The target is a YgiT-type zinc finger domain-containing protein from Alicyclobacillus.

Target sequence: MLLEREINDERIKAMLRLKAAVWANGNEQLLLERAVISYQQSGYSLPQNVECSQCGQTIPVSGTDYPVPERNVVIHNAPFGYCEHCHTLTGSLFLMAALDAYAEQMEPSSSITLEEALQWTESNSY

Starting minibinder: MTEEIVRDALERALANQDDDARLVRVTYEEDDGGIVRLTFTSDDGRRITVLFSADDEPWFTLPPGAPDLDLPTRRIAVLVVIDALEAQ

The predicted pose of the binder on its target:
Amino acid sequence: MLLEREINDERIKAMLRLKAAVWANGNEQLLLERAVISYQQSGYSLPQNVECSQCGQTIPVSGTDYPVPERNVVIHNAPFGYCEHCHTLTGSLFLMAALDAYAEQMEPSSSITLEEALQWTESNSY
Amino acid sequence: MTEEIVRDALERALANQDDDARLVRVTYEEDDGGIVRLTFTSDDGRRITVLFSADDEPWFTLPPGAPDLDLPTRRIAVLVVIDALEAQ
């Protein structure tokens, strides 16, 4: 799946144009970028449990350290399932790809939680 | 989804990589329900397994020690899955 999307709903397109005219001087791209930065949701749209592909055990998706050793980066609290019996890590492939890509943009030897990475503030220069 | 689509995607992904990506193999399995299991294995035996279907988000599984090793293999797995899904 590529991350490219088109907006095809005419109501959403009209709303985008209106909001851009009011708050972004007609710049729809800028409005979308601001919306992405400010977007917050109380929970993830990921499964609550996964099954270990080696032993079949149901494993809760909970905060797990995700190291990217090639960058000397660790992302904490990633929503993956760690199987204590098989020592395997299971989760969304697309989230893993996004974390790998994000780690490529971090300073070497960095440590951050997933929640911090999802929140943008003036103190976080991303 | 067919094994041929996956192997063509792997060939394309490997052609765009210079180094360890040329040492990646894939094993293709599909069950009667249409769930596909791909296992990508590097030359040193480290691996990532991906499970998916046409309608479901792909899931990865990394065995012990995998986070120590293999961003190139993880990248290849992601590229192959994306490419194979787009071919449908």

All structures and binding effects here are computed by a model, not measured.

The first step, E57Y+R75F+L85R, is predicted to weaken binding greatly. In the starting design, our template, binder R75 forms a salt bridge with target E104, while E57 and L85 only graze target S92 and F94. Phenylalanine cannot keep that bridge, but the variant has no reliable pose, so the cause stays open.

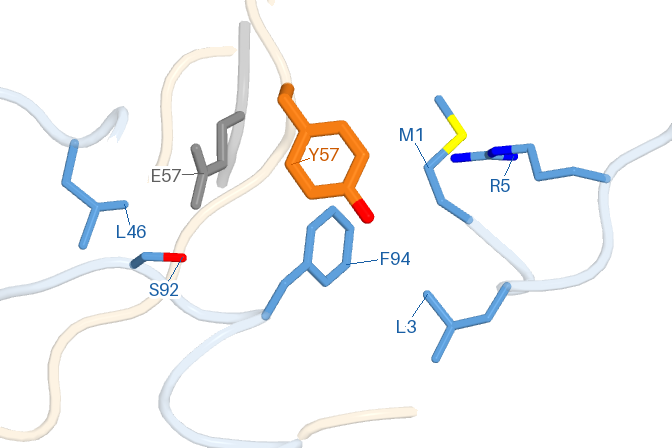
E57Y, overlaid on the template's pose near target L46, S92 and F94, with the old side chain gray, the new one orange and target residues blue. Each close-up shows one of several predicted models, with close polar atoms joined by dashes; some don't hold up in repeat predictions, and the text doesn't count them.

P63F+L85K also underperforms badly in silico. Binder P63 brushes target H87 and T88, and L85 brushes F94. The model cannot place this variant with confidence, and such light contacts do little to explain why.

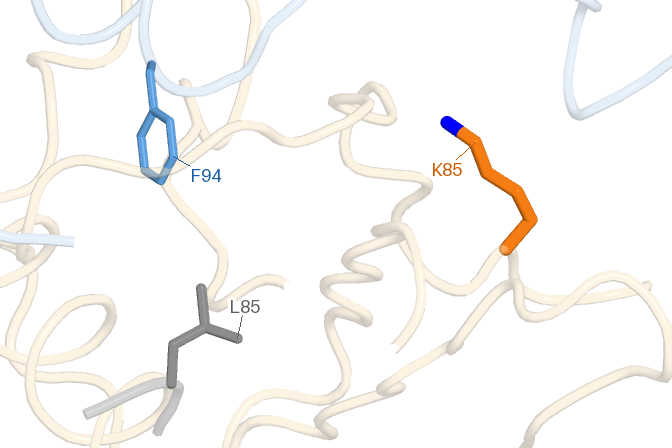
L85K, overlaid on the template's pose beside target F94.

With F60W+T61P, predicted binding is sharply reduced. Binder F60 nestles among target F80, L89 to L93 and M96, and its backbone hydrogen-bonds to G91. Its neighbor T61 hydrogen-bonds to target T90. No dependable pose emerges; tryptophan may crowd the site, and proline may distort the binder's strand.

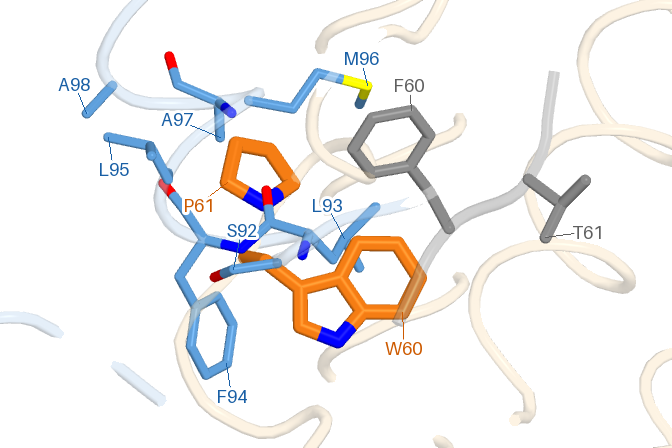
F60W+T61P, overlaid on the template's pose near target S92, L93 and M96.

P58S+R75M is expected to hurt a great deal. The binder's loop residue P58 rests on target L93 and F94, with a backbone hydrogen bond to L93. Serine offers less nonpolar surface, and methionine lacks the charge that paired with target E104. The pose is too uncertain to tell which matters.

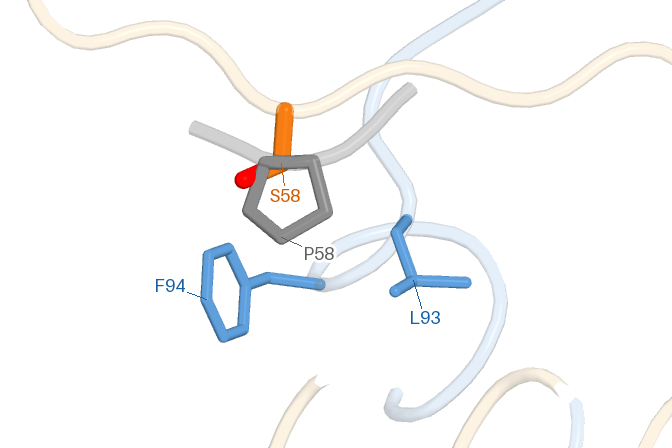
P58S beside target L93 and F94.

Next, E57R+L71I+V81M is predicted to be harmful. On the binder's second helix, I71 keeps leucine's contacts with target E70 and D100 and adds V68, while M81 still leans on L93. R57 finds no stable partner. Binder E86 even gains a salt bridge to target R5, so the contacts leave this loss unexplained.

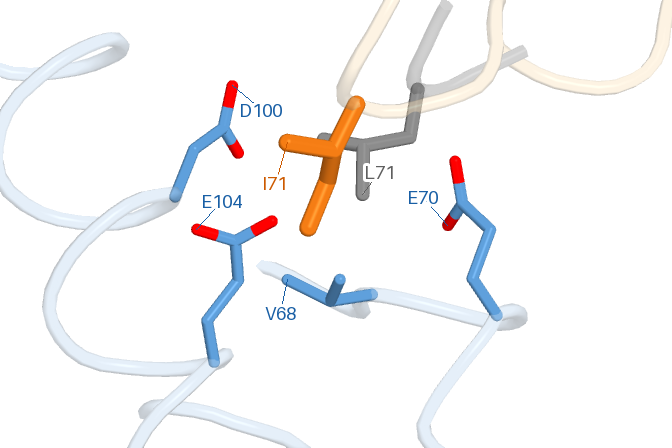
L71I among target V68, E70, D100 and E104.

F60Y+T61V+L71T underperforms in silico. Binder Y60 keeps the backbone bond to target G91 but no longer packs against L89 and T90. V61 touches target S53 and T88, yet lacks the hydroxyl that bonded to T90. T71 adds a hydrogen bond to target E70, which apparently cannot offset the looser fit along the strand.

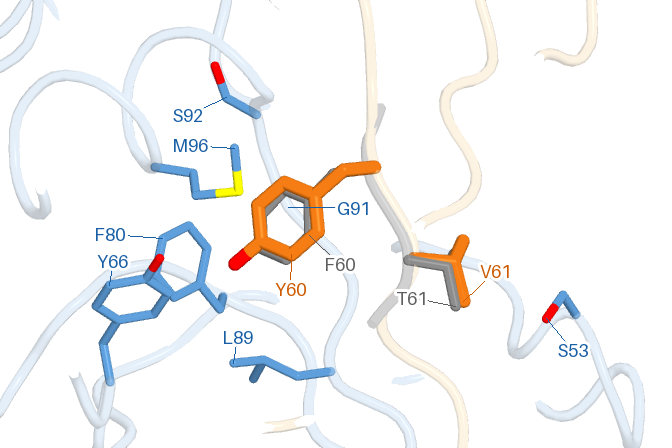
F60Y+T61V near target S53, F80, L89 and G91, with the old binder overlaid on the new pose.

V50W+P58I is predicted to weaken binding. Binder W50 reaches only target L93, just as valine did, and I58 holds L93 but lets go of F94. Small gains appear elsewhere, while binder F60 loses target T90 and R74 loses its hydrogen bond to Y66. The added bulk may shift the binder on this nonpolar patch.

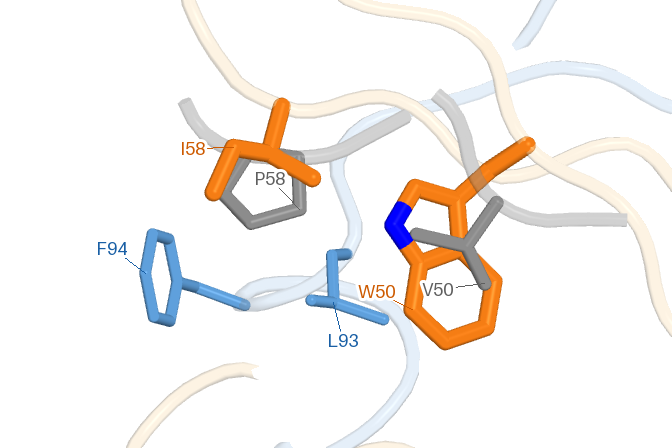
V50W+P58I beside target L93 and F94.

For R74Y+L85E+E86S, the model expects much weaker binding. Binder R74 does three jobs: it hydrogen-bonds to target Y66, lies against M96 and pairs its charge with D100. Tyrosine gives up that charge, while L85E puts an acid beside target F94; binder E86 had no lasting contact. Without a trustworthy pose, either loss remains only a suspect.

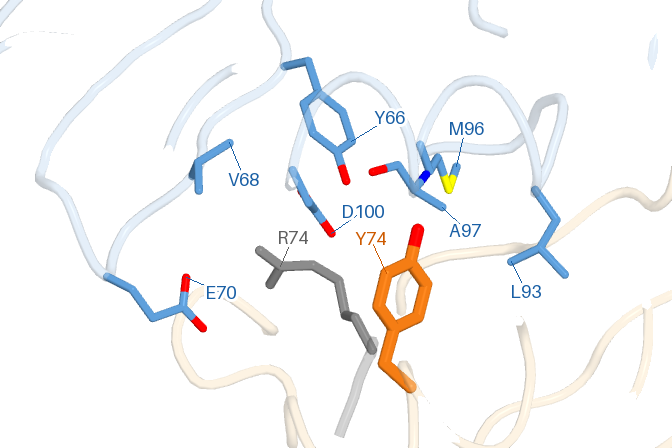
R74Y among target Y66, M96 and D100.

L69M+L71F+R75Q leaves predicted binding essentially unchanged. Binder F71 still lies against target E70 and D100, though the backbone bond to E70 goes. Neither M69 nor Q75 holds the target, and binder I82 picks up target L2. The bridge from R75 to target E104 thus looks dispensable, so its loss alone probably does not explain the earlier large drops.

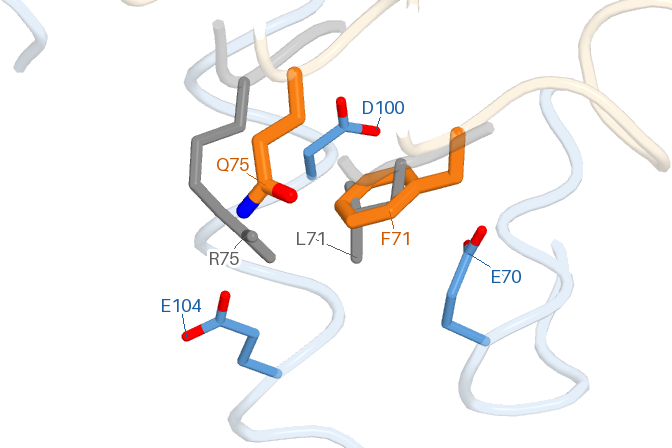
L71F+R75Q near target E70, D100 and E104.

E57P+F60L+V81P is predicted to be very harmful, and the model settles on no clear pose. Leucine removes the binder ring that sat against target F80 and M96. Proline replaces V81, a contact for target L93, inside a helix that it could kink. Either is a plausible cause, and the loop mutation E57P may contribute.

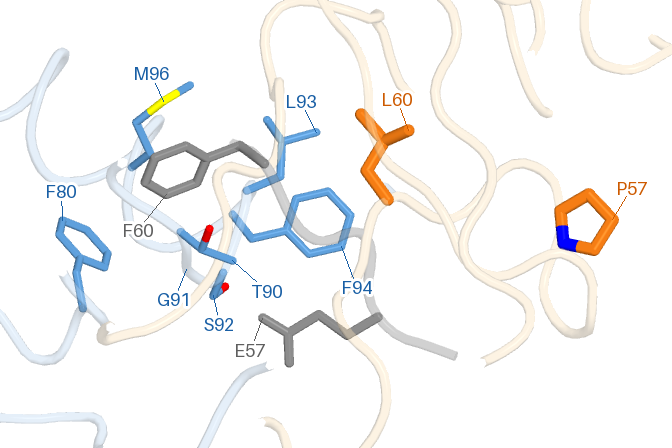
E57P+F60L, overlaid on the template's pose near target F80, S92 and M96.

Predicted binding falls steeply with W59P+P67R. Binder W59 lies against target V50, and the binder's P67 touches the target's own P67. The variant's placement is uncertain, but a proline between binder P58 and F60 could disturb the backbone bonds that both make to the target.

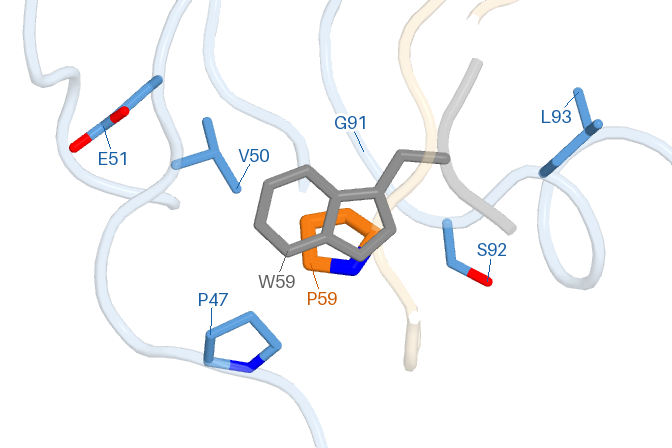
W59P near target P47, V50, G91 and S92.

R37E+R74H+R75M is expected to hurt severely. Binder R37 only skims target S53, but R74 and R75 pair with target D100 and E104. Removing both charges beside an acidic helix is a likely cost, though no firm pose is available to show it.

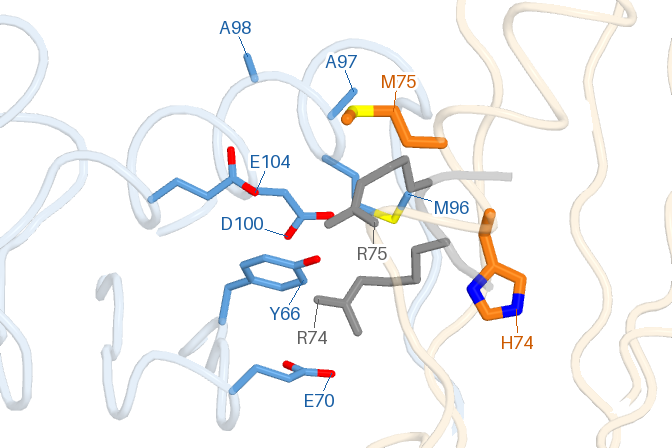
R74H+R75M, overlaid on the template's pose near target Y66, E70, D100 and E104.

L51T+L71R outperforms the template in silico. Binder R71 keeps the backbone bond to target E70 and takes over the E104 salt bridge from R75. Binder R74 trades its bond to target Y66 for a bridge to E70, and E86 pairs with target R5. Position 51 has no lasting target contact before or after, so a positive charge among acids is the likelier explanation, though it is not tested alone. Both mutations enter the template.

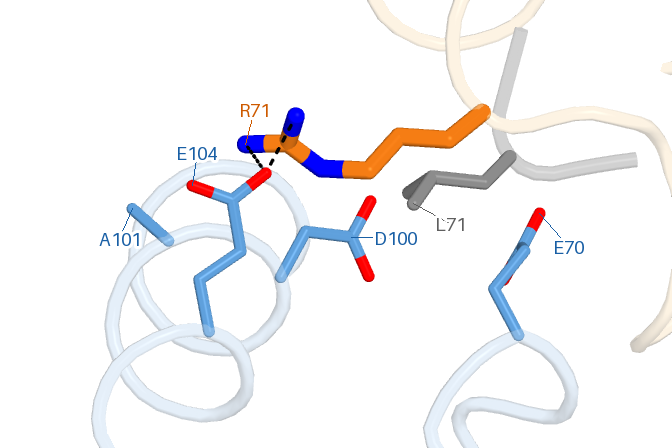
L71R among target E70, D100 and E104.

On this new template, P67S+D68V+V81Y is predicted to weaken binding drastically. Binder P67 and D68 sit in a loop, with D68 just touching target P69, and V81 meets target L93. Tyrosine may be too large there, or the loop may change shape; the pose is too doubtful to say.

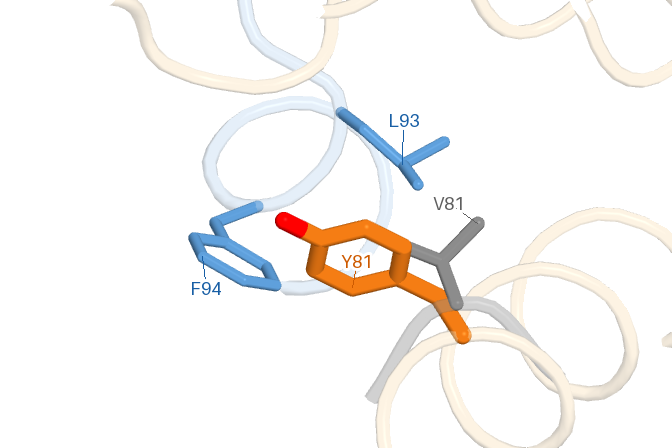
V81Y, overlaid on the template's pose beside target L93 and F94.

W59F+P64V+L69A is predicted to be helpful. Tryptophan touched target V50, whereas the smaller F59 also fits against P47, G91 and S92. Proline touched target H87, whereas V64 adds Y82, T88 and L89, plus a backbone hydrogen bond to H87. Valine has the amide hydrogen that proline lacks, which may extend the strand pairing. A69 still just grazes target E70, and binder R37 and T61 gain hydrogen bonds to target S53. The three mutations share the credit and join the template.

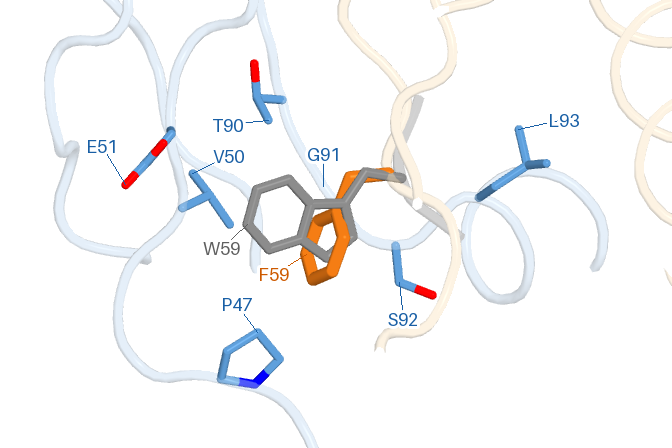
W59F near target P47, V50, G91 and S92.

With R71A+R74Y, predicted binding is greatly reduced. In the template, binder R71 bridges to target E104, and R74 bridges to D100 and again bonds to Y66. A71 merely brushes target E70, Y74 skims M96, A97 and D100, and binder E86 loses target R5. Together the arginines appear to anchor this helix.

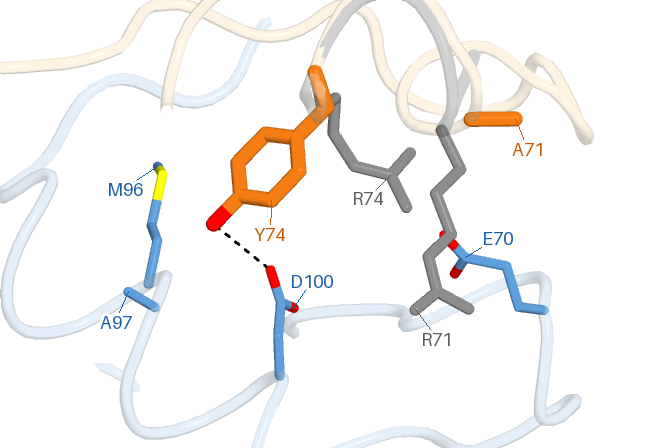
R71A+R74Y near target E70, M96 and D100, with the old binder overlaid on the new pose.

The best design overall carries L51T+W59F+P64V+L69A+L71R. It has a confidently modelled interface and far outperforms the start in silico.

Final sequence: MTEEIVRDALERALANQDDDARLVRVTYEEDDGGIVRLTFTSDDGRRITVTFSADDEPFFTLPVGAPDADRPTRRIAVLVVIDALEAQ

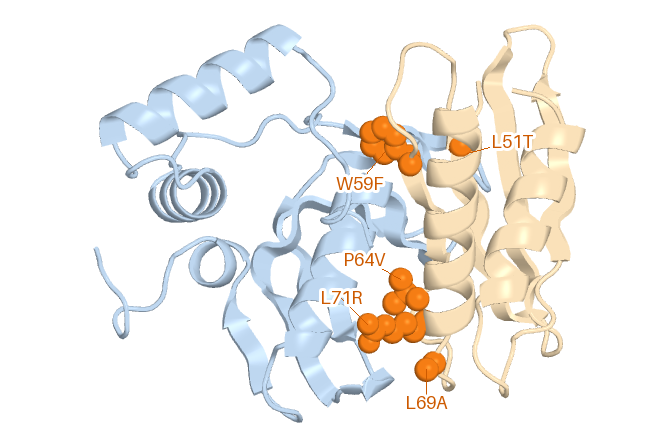
The final complex, with the target pale blue, the binder pale orange and side chains that differ from the start as orange spheres.

So what does this target want? The predictions favor binder residues 58 to 64 running alongside target H87 to L93, joined by backbone hydrogen bonds. They favor proline at 58, phenylalanine at 59 and 60, threonine at 61 to bond with target S53 and T90, and valine at 64, with L62 contributing its backbone.

Around that strand, they favor aliphatic side chains at binder 48, 50, 78, 81 and 82, covering target L93, F94, M96 and A97. They favor arginines at binder 71 and 74, facing target E70, D100 and E104, while the charge at 75 seems optional.

The predictions argue against replacing F60 or R74, putting proline at 59, 61 or 81, enlarging 50 or 81, and placing a charge at 85. Each of these comes with other mutations, so they are cautions rather than isolated effects.